The target is a MazG-like family protein from Clostridium, or possibly one domain of it: MENNQDLKIMVDDIEMLLDGILLSGVSVTLGGTLREVNRLAVSCDKFGLKEGASMLFKLEEALKMKRHSLNFDLDEVVKILAVLGSYVSLIKDKMKKL

The starting binder is a nanobody of 118 residues: QVQLQESGGGLVQAGGSLRLSCAGSGRTISNFFAAWFRQAPGKEREFVSSIISNGGRIVYRDSVKGRFTIARDNAANAVYLQMNSLKPEDTAVYYCAALDIEKFELYWGQGTQVTVSS

The predicted pose of the binder on its target:
Amino acid sequence: MENNQDLKIMVDDIEMLLDGILLSGVSVTLGGTLREVNRLAVSCDKFGLKEGASMLFKLEEALKMKRHSLNFDLDEVVKILAVLGSYVSLIKDKMKKL
Amino acid sequence: QVQLQESGGGLVQAGGSLRLSCAGSGRTISNFFAAWFRQAPGKEREFVSSIISNGGRIVYRDSVKGRFTIARDNAANAVYLQMNSLKPEDTAVYYCAALDIEKFELYWGQGTQVTVSS
Repeated sequence: MENNQDLKIMVDDIEMLLDGILLSGVSVTLGGTLREVNRLAVSCDKFGLKEGASMLFKLEEALKMKRHSLNFDLDEVVKILAVLGSYVSLIKDKMKKL
Repeated sequence: QVQLQESGGGLVQAGGSLRLSCAGSGRTISNFFAAWFRQAPGKEREFVSSIISNGGRIVYRDSVKGRFTIARDNAANAVYLQMNSLKPEDTAVYYCAALDIEKFELYWGQGTQVTVSS
């Protein structure tokens, strides 16, 4: 079982990732960003955070479409970022009460 | 089923202030993710600021930190963007976006023009 410190680090990393994608205007996606999305999706899964993992995998797929010059869906990415942000905030609130 | 209407834009001299409002109708948006985006001519729509439904996390684009403040007024069913120390590069159409997290539905307003003269 992962300890509270490992969970906190993962949640902080997700939050930084989401902010970075949003602030870049969702128009600039680097290979490092895609690797970090995947890493955090896998980490969420290991922590049993199935909804978080699912959303991060969907985010990875949506951003790959942008990088490959496919039909990029800004609305879909904004939706995923917003839901992940709310999800992370809820987890952080629960962690404060521990 | 939700409509968003921006207001408060206009022409202002550099260094001036404007307050944008995003009023929700049809349903309350008090539990929605809310954000402001802007789009200058010939450019992609870019993120400005956001606030999540539980009031904990506010994000600002670096170029507007310290100058812009996002706020939510649940009684008015509205989200605001206070814009101070305006610069010509802030000139854009500003759009309000709000997401119903439960229905996974994103709504956009029609936009309000902000023009900052030097």

The site is mostly helical. On the target, Leu22, Leu23, Val78, Ala82 and Val83 offer nonpolar surface, with Glu15, Asp19, Asp75, Glu76 and Lys79 supplying charge and Ser86 and Ser89 offering hydroxyls. The nanobody meets it with its three CDR loops and part of its framework.

All structures and binding effects here are predicted by computer, not measured in a lab. Residues are numbered sequentially along each chain, not by an antibody scheme. Each mutant alters the nanobody and is compared with the running best, initially the starting design.

## Mutant 1: F33Y+N54R

Phe33 in CDR1 rests against the target's Ala82, and Asn54 in CDR2 hydrogen-bonds to its Ser89. Predicted binding is essentially unchanged, so the starting design stays. Tyr33 keeps the Ala82 contact, while Arg54 finds no lasting partner. The nanobody's Ile52 now reaches the target's Gly85, perhaps offsetting the lost bond.

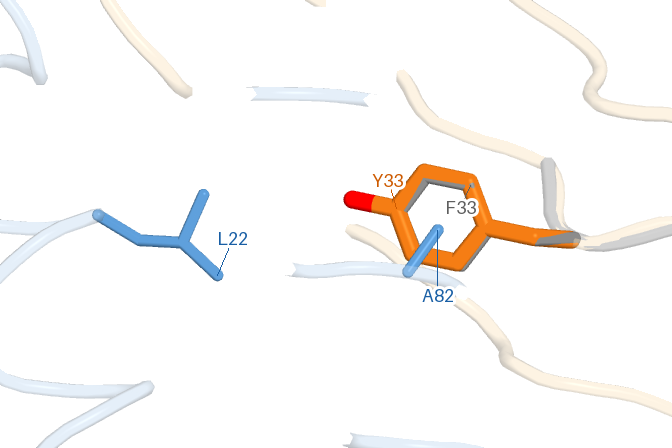
F33Y near the target's Leu22 and Ala82, with the old side chain in gray, the new one in orange and target residues in blue. Each close-up shows one of several predicted models, with close polar atoms joined by dashes; the text follows the consensus of the predictions, so the two can differ.

## Mutant 2: F33R+L106F

Phe33 covers the target's Ala82, while Leu106 in CDR3 lies across its Asp75, Val78 and Lys79. The predicted effect is strongly negative, and the nanobody can no longer be placed reliably. A charge against nonpolar Ala82 or an oversized ring at 106 could each be responsible.

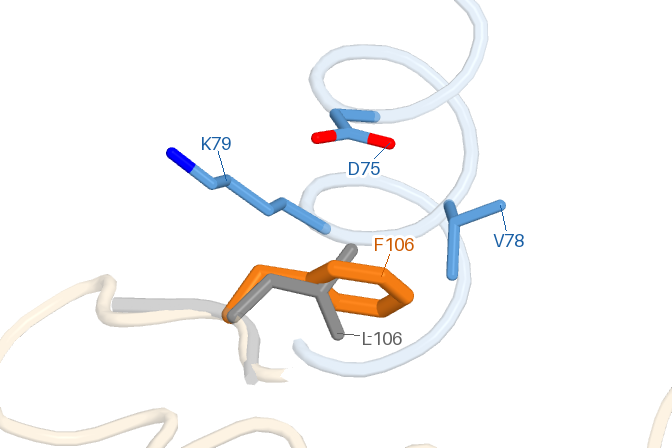
L106F laid onto the earlier design's pose, beside the target's Asp75, Val78 and Lys79.

## Mutant 3: R57L+L106H

Arg57 in CDR2 forms salt bridges with the target's Glu15 and Asp19, and Leu106 sits against its Asp75, Val78 and Lys79. The pair is predicted to impair binding severely, leaving no trustworthy structure. Leucine cannot pair with acids, and histidine may be a poor substitute for an aliphatic chain.

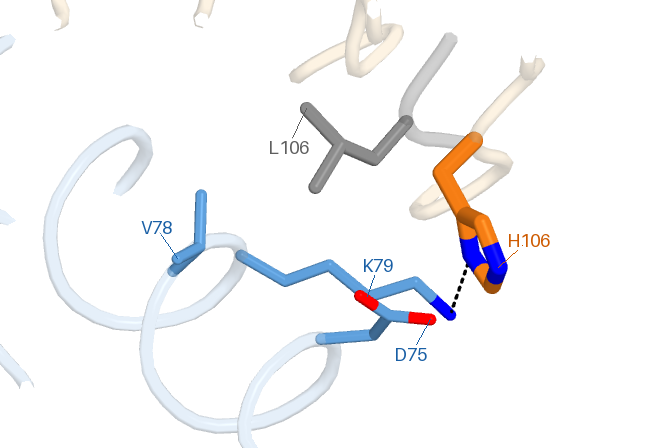
L106H with the target's Asp75, Val78 and Lys79.

## Mutant 4: R57F+I101L

Arg57 gives up its charge beside the target's Glu15 and Asp19, and Ile101, a CDR3 residue touching the target's Val83, becomes its isomer. The predicted effect is again strongly negative, with the binding mode uncertain. Losing the salt bridges looks the more drastic change, though neither mutation is tested alone.

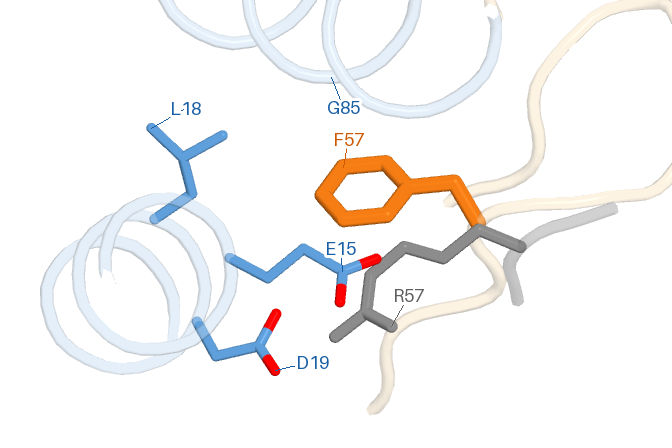
R57F among the target's Glu15, Leu18, Asp19 and Gly85.

## Mutant 5: R57Y+F104I

Tyrosine replaces the salt-bridging Arg57. Isoleucine replaces Phe104 in CDR3, which lies on the target's Lys79 and Val83 and hydrogen-bonds to Lys79 through the backbone. These mutations are predicted to impair binding greatly, and no dependable complex emerges. Removing a charge pairing and a broad ring together may be too much for this interface.

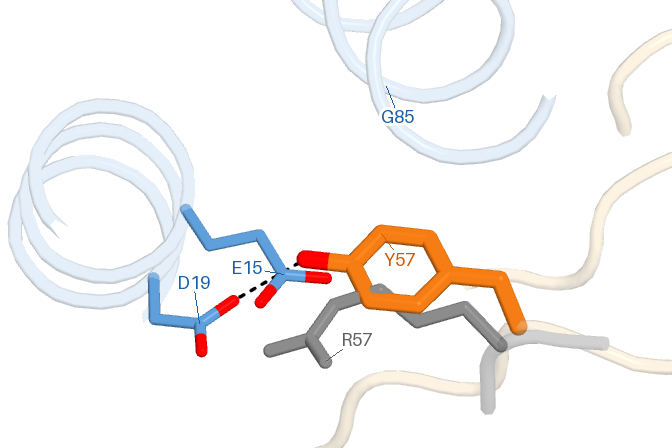
R57Y near the target's Glu15, Asp19 and Gly85.

## Mutant 6: L106V

Leu106, spanning the target's Asp75, Val78 and Lys79, is shortened by one carbon. The predicted effect is large and negative, and the nanobody's position becomes uncertain. Valine is still hydrophobic, so leucine's reach and shape probably matter. Trouble at 106 could also account for mutants 2 and 3.

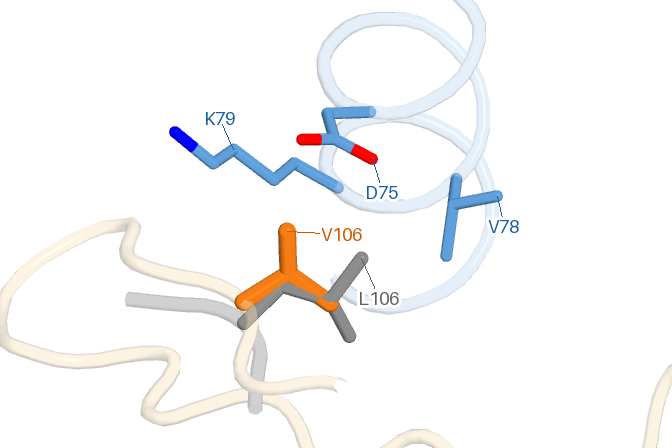
L106V beside the target's Asp75, Val78 and Lys79.

## Mutant 7: F104L+L106F

Phe104 and Leu106, which both touch the target's Lys79, trade side chains. The swap is predicted to impair binding, and it yields no reliable structure. The overall composition is unchanged, suggesting that it matters where each shape sits. The starting design remains the running best.

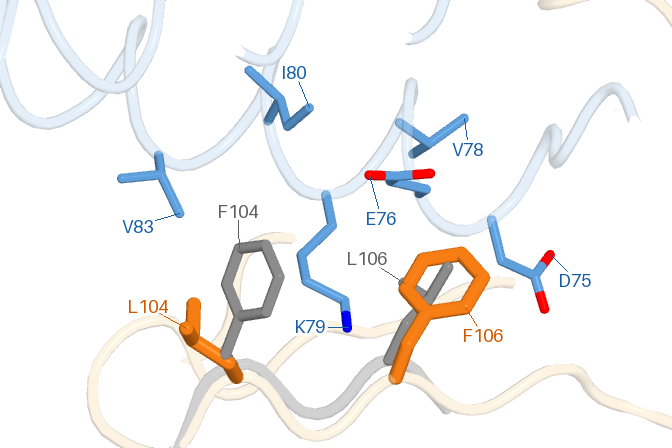
F104L+L106F with the target's Asp75, Glu76, Val78, Lys79, Ile80 and Val83.

## Mutant 8: S53A+F104Y

Ser53 in CDR2 only grazes the target's Ser86, while Phe104 leans on its Lys79 and Val83. The predicted effect is positive, and both mutations enter the running best.

Ala53 has no persistent target contact. Tyr104 loses the backbone bond to Lys79 but stays against Lys79 and Val83, extends to the target's Met55 and Glu76, and hydrogen-bonds to Glu76. That wider footprint is a plausible source of the gain, although a contribution from Ala53 cannot be excluded.

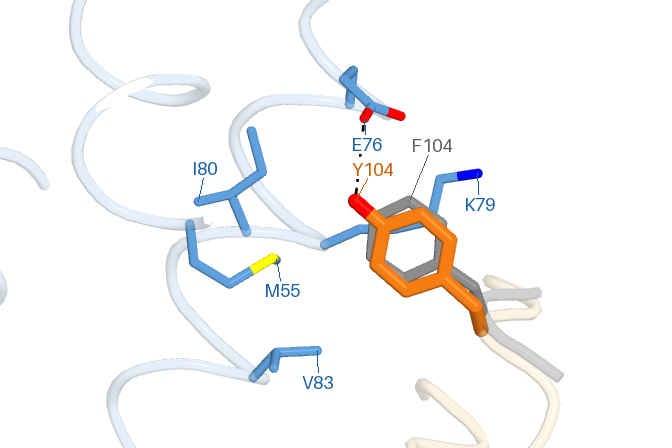
F104Y among the target's Met55, Glu76, Lys79, Ile80 and Val83.

## Mutant 9: I52W

Ile52 in CDR2 makes only glancing contact with the target's Ser89. Tryptophan here is predicted to improve binding greatly, and it is carried forward.

Trp52 lies over the target's Ala82, Gly85 and Ser86 and hydrogen-bonds to the backbone of Ala82. Such small residues leave a helix surface shallow and its backbone accessible. A broad indole probably suits that patch, covering it while offering a ring NH as a donor.

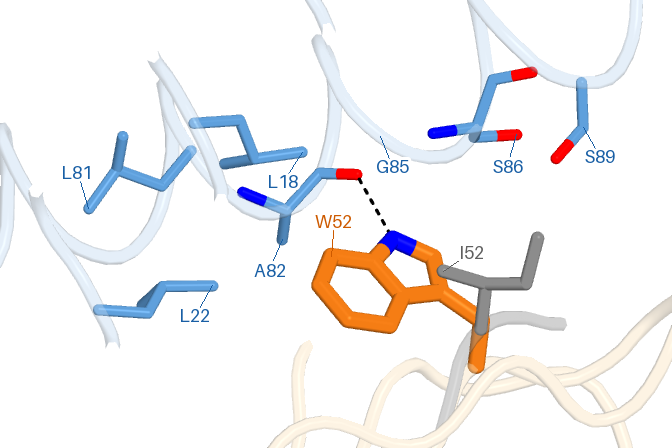
I52W with the target's Leu18, Leu22, Leu81, Ala82, Gly85, Ser86 and Ser89.

## Mutant 10: L99M+L106D

Leu99 in CDR3 touches the target's Lys79, and Leu106 touches Asp75, Val78 and Lys79. The predicted effect is negative, so neither mutation is kept.

Met99 spreads onto the target's Val78 and Ala82. Asp106 forms a salt bridge with Lys79, but it leaves Val78 and sits near the like-charged Asp75. Repulsion and lost nonpolar contact may outweigh the new ion pair.

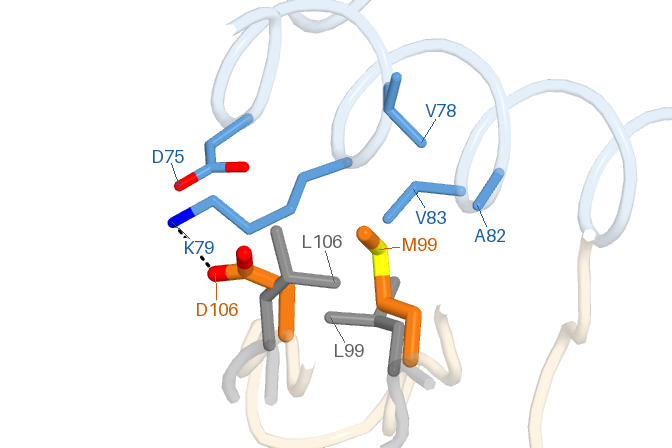
L99M+L106D beside the target's Asp75, Val78, Lys79, Ala82 and Val83.

## Mutant 11: F33Y+L99V

Phe33, on the target's Ala82, gains a hydroxyl, and Leu99, on its Lys79, shrinks. Together they are predicted to improve binding and become part of the running best.

Tyr33 stays on Ala82, while Val99 touches both Lys79 and Ala82. The nanobody's Ile101 gains contact with Ala82 and Val83, and its Tyr104 with Met55. A compact valine may let CDR3 settle closer, but the credit cannot be divided, since F33Y's earlier neutral showing also came with a partner.

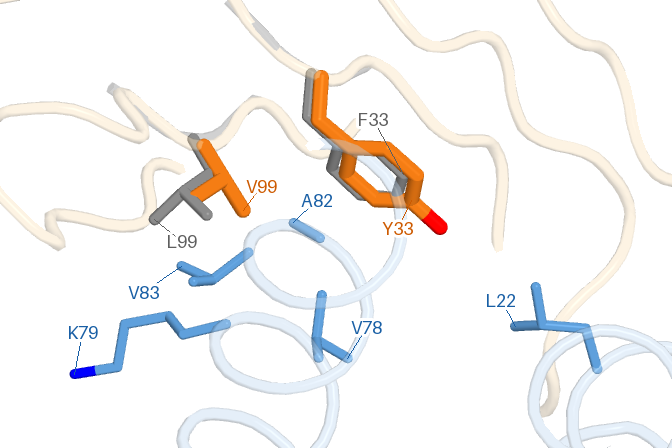
F33Y+L99V with the target's Leu22, Val78, Lys79, Ala82 and Val83.

## Mutant 12: Y33I

Tyr33 trades its ring, which sits on the target's Ala82, for a branched chain. This has a negative predicted effect and is dropped.

Ile33 still touches Ala82, but the nanobody's Trp52 loses both its packing and its hydrogen bond there, and its Phe37 parts from the target's Leu74. The ring at 33 may therefore help hold Trp52 in place.

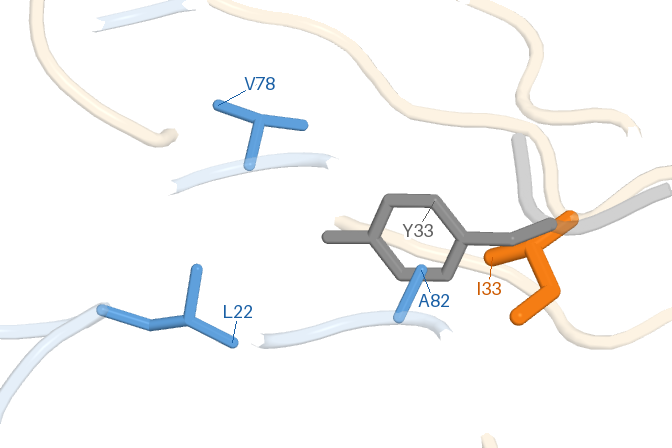
Y33I near the target's Leu22, Val78 and Ala82.

## Mutant 13: R57Y+V99F

Aromatic rings replace Arg57, paired with the target's Glu15 and Asp19, and Val99, against its Lys79 and Ala82. The mutant is predicted to impair binding.

Tyr57 contacts the target's Leu18, Asp19 and Gly85 and hydrogen-bonds to Asp19, while Phe99 adds Val83. However, the salt bridges are gone, and the nanobody's Asn54 loses the hydrogen bonds it has by now formed with the target's Ser86. The added bulk may nudge CDR2 out of position.

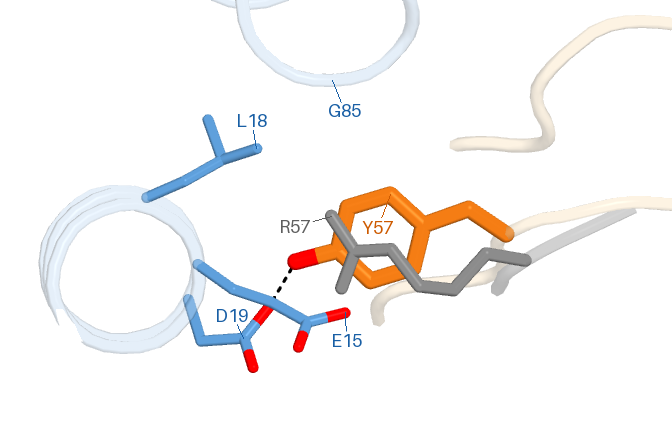
R57Y among the target's Glu15, Leu18, Asp19 and Gly85.

## Mutant 14: Y33I+S50K

Tyr33, on the target's Ala82, again becomes isoleucine, and Ser50 in CDR2, which just brushes the target's Leu22, becomes lysine. The predicted effect is strongly negative.

Ile33 keeps Ala82 and Lys50 presses against Leu22. In the nanobody's framework, Phe47 gains the target's Leu23 but loses its packing and backbone bond with Gly25, and Phe37 loses Leu74. The drop exceeds that of Y33I alone, implicating lysine, probably as a long, charged chain in nonpolar surroundings.

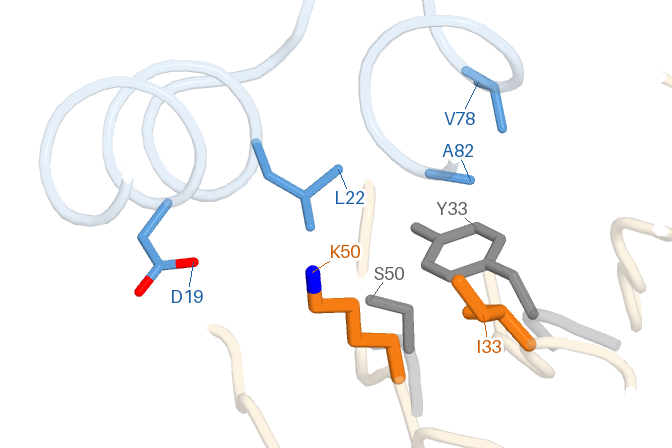
Y33I+S50K with the target's Asp19, Leu22, Val78 and Ala82.

## Mutant 15: I101N

Ile101, against the target's Ala82 and Val83, turns polar. Predicted binding hardly moves, and the running best keeps isoleucine. Asn101 still touches Val83 and hydrogen-bonds to the target's Ser86 and the Ala82 backbone. Those bonds may roughly repay the cost of taking an amide out of water.

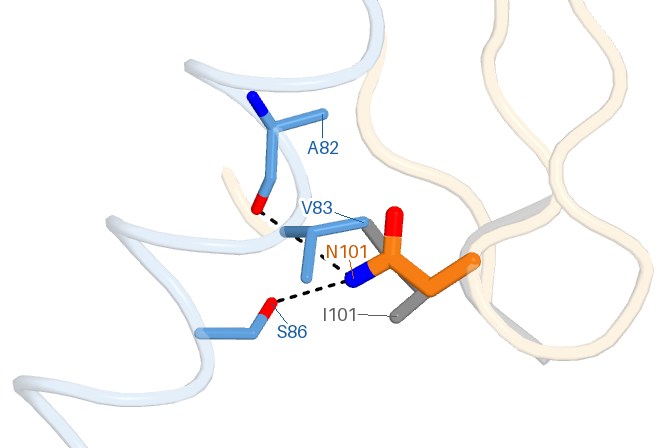
I101N beside the target's Ala82, Val83 and Ser86.

## Mutant 16: V59L+Y104D

Val59 in CDR2 touches the target's Leu22. Tyr104 covers its Met55, Glu76, Lys79 and Val83, with a hydrogen bond to Glu76. The predicted effect is about neutral, and the pair is not adopted.

Leu59 extends to the target's Asp19 and Leu23, while Asp104 makes only a backbone bond to Lys79. The nanobody's Phe47 and Phe37 shift as in mutant 14. Leu59 may compensate for the missing ring, but the contacts do not fully explain this tolerance.

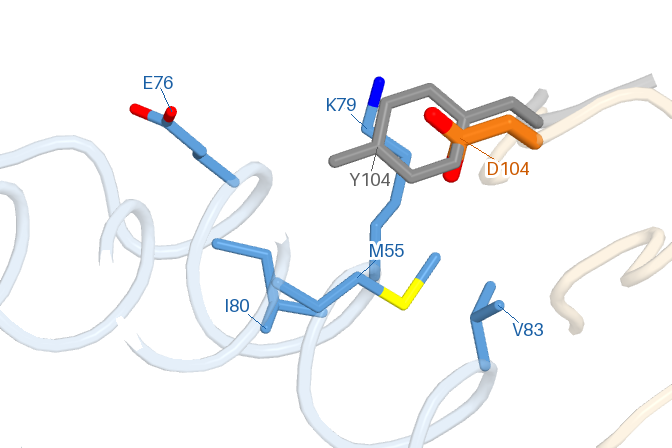
Y104D with the target's Met55, Glu76, Lys79, Ile80 and Val83.

## Mutant 17: S50I+R57E

Ser50, at the edge of the target's Leu22, grows, and Arg57 reverses its charge beside the target's Glu15 and Asp19. This combination is predicted to impair binding.

Ile50 still scarcely meets Leu22, and Glu57 faces acids of its own charge. The nanobody's Trp52 and Asn54 lose their hydrogen bonds to Ala82 and Ser86, respectively, consistent with repulsion displacing CDR2.

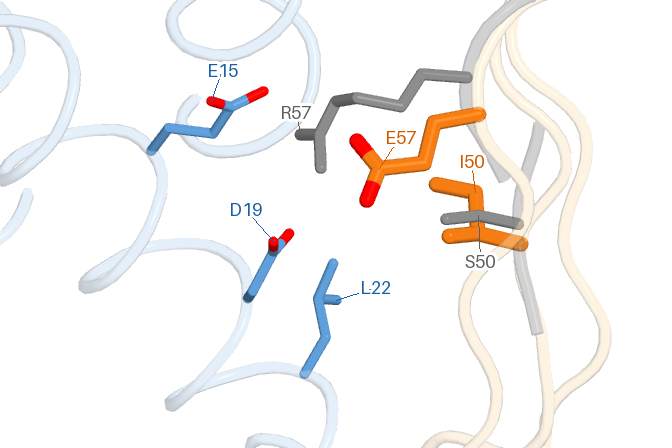
S50I+R57E near the target's Glu15, Asp19 and Leu22.

## Mutant 18: R57H+Y104F

Histidine replaces Arg57 opposite the target's Glu15 and Asp19, and Tyr104 sheds the hydroxyl that bonds to the target's Glu76. There is no clear change in predicted binding, so the running best stands.

His57 hydrogen-bonds to Asp19, and Phe104 lies against the target's Glu76, Lys79, Ile80 and Val83. Neither the salt bridges nor the hydroxyl appears essential in this background, perhaps because Trp52 now helps secure the interface.

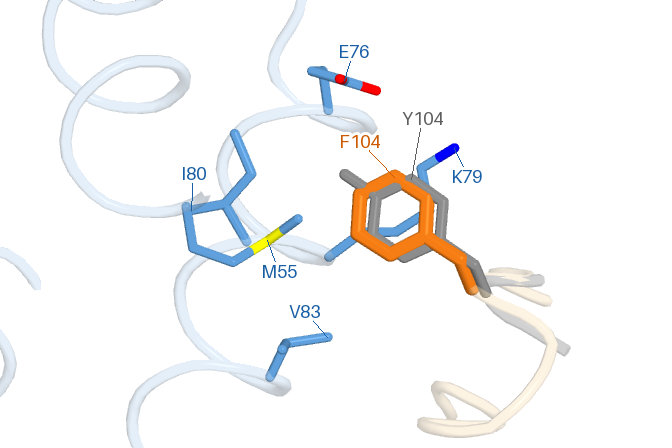
Y104F among the target's Met55, Glu76, Lys79, Ile80 and Val83.

## What this target wants

The overall best is mutant 11, carrying F33Y+I52W+S53A+L99V+F104Y. It has a confidently modelled interface and is predicted to bind far better than the start.

Its sequence is: QVQLQESGGGLVQAGGSLRLSCAGSGRTISNFYAAWFRQAPGKEREFVSSIWANGGRIVYRDSVKGRFTIARDNAANAVYLQMNSLKPEDTAVYYCAAVDIEKYELYWGQGTQVTVSS

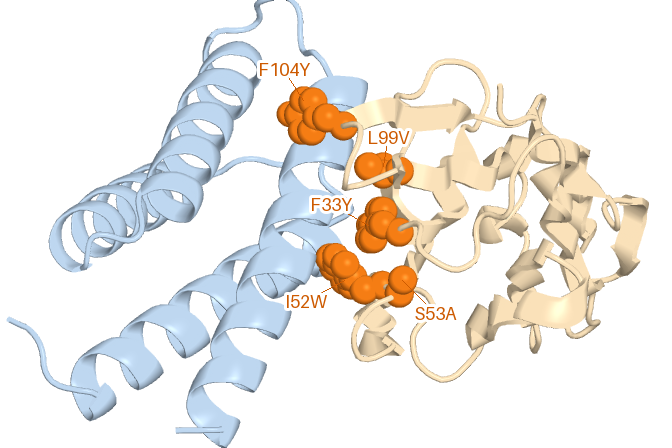
The final complex, with the target in pale blue, the nanobody in pale orange and side chains that differ from the start as orange spheres.

Above all, the predictions favor tryptophan at nanobody position 52, covering the target's Ala82, Gly85 and Ser86. Around it, they favor an aromatic ring at 33 and compact valine at 99, the latter supported only in combination. Position 106 prefers leucine across the target's Asp75, Val78 and Lys79. Position 57 suits arginine opposite the target's Glu15 and Asp19, with histidine apparently tolerated. Positions 101 and 104 are more forgiving: isoleucine or asparagine serves at 101, and tyrosine is a reasonable but not obligatory choice at 104.

The framework contributes too, with Phe37 on the target's Leu74 and Val78, Phe47 on its Leu22, Gly25 and Val26, and Trp108 hydrogen-bonded to its Asp75.

The predictions argue against acids at 57 or 106, where the target has acids of its own, against lysine at 50, and against shortening Leu106 or removing the ring at 33. A new contact seems worthwhile only if the neighboring ones survive it.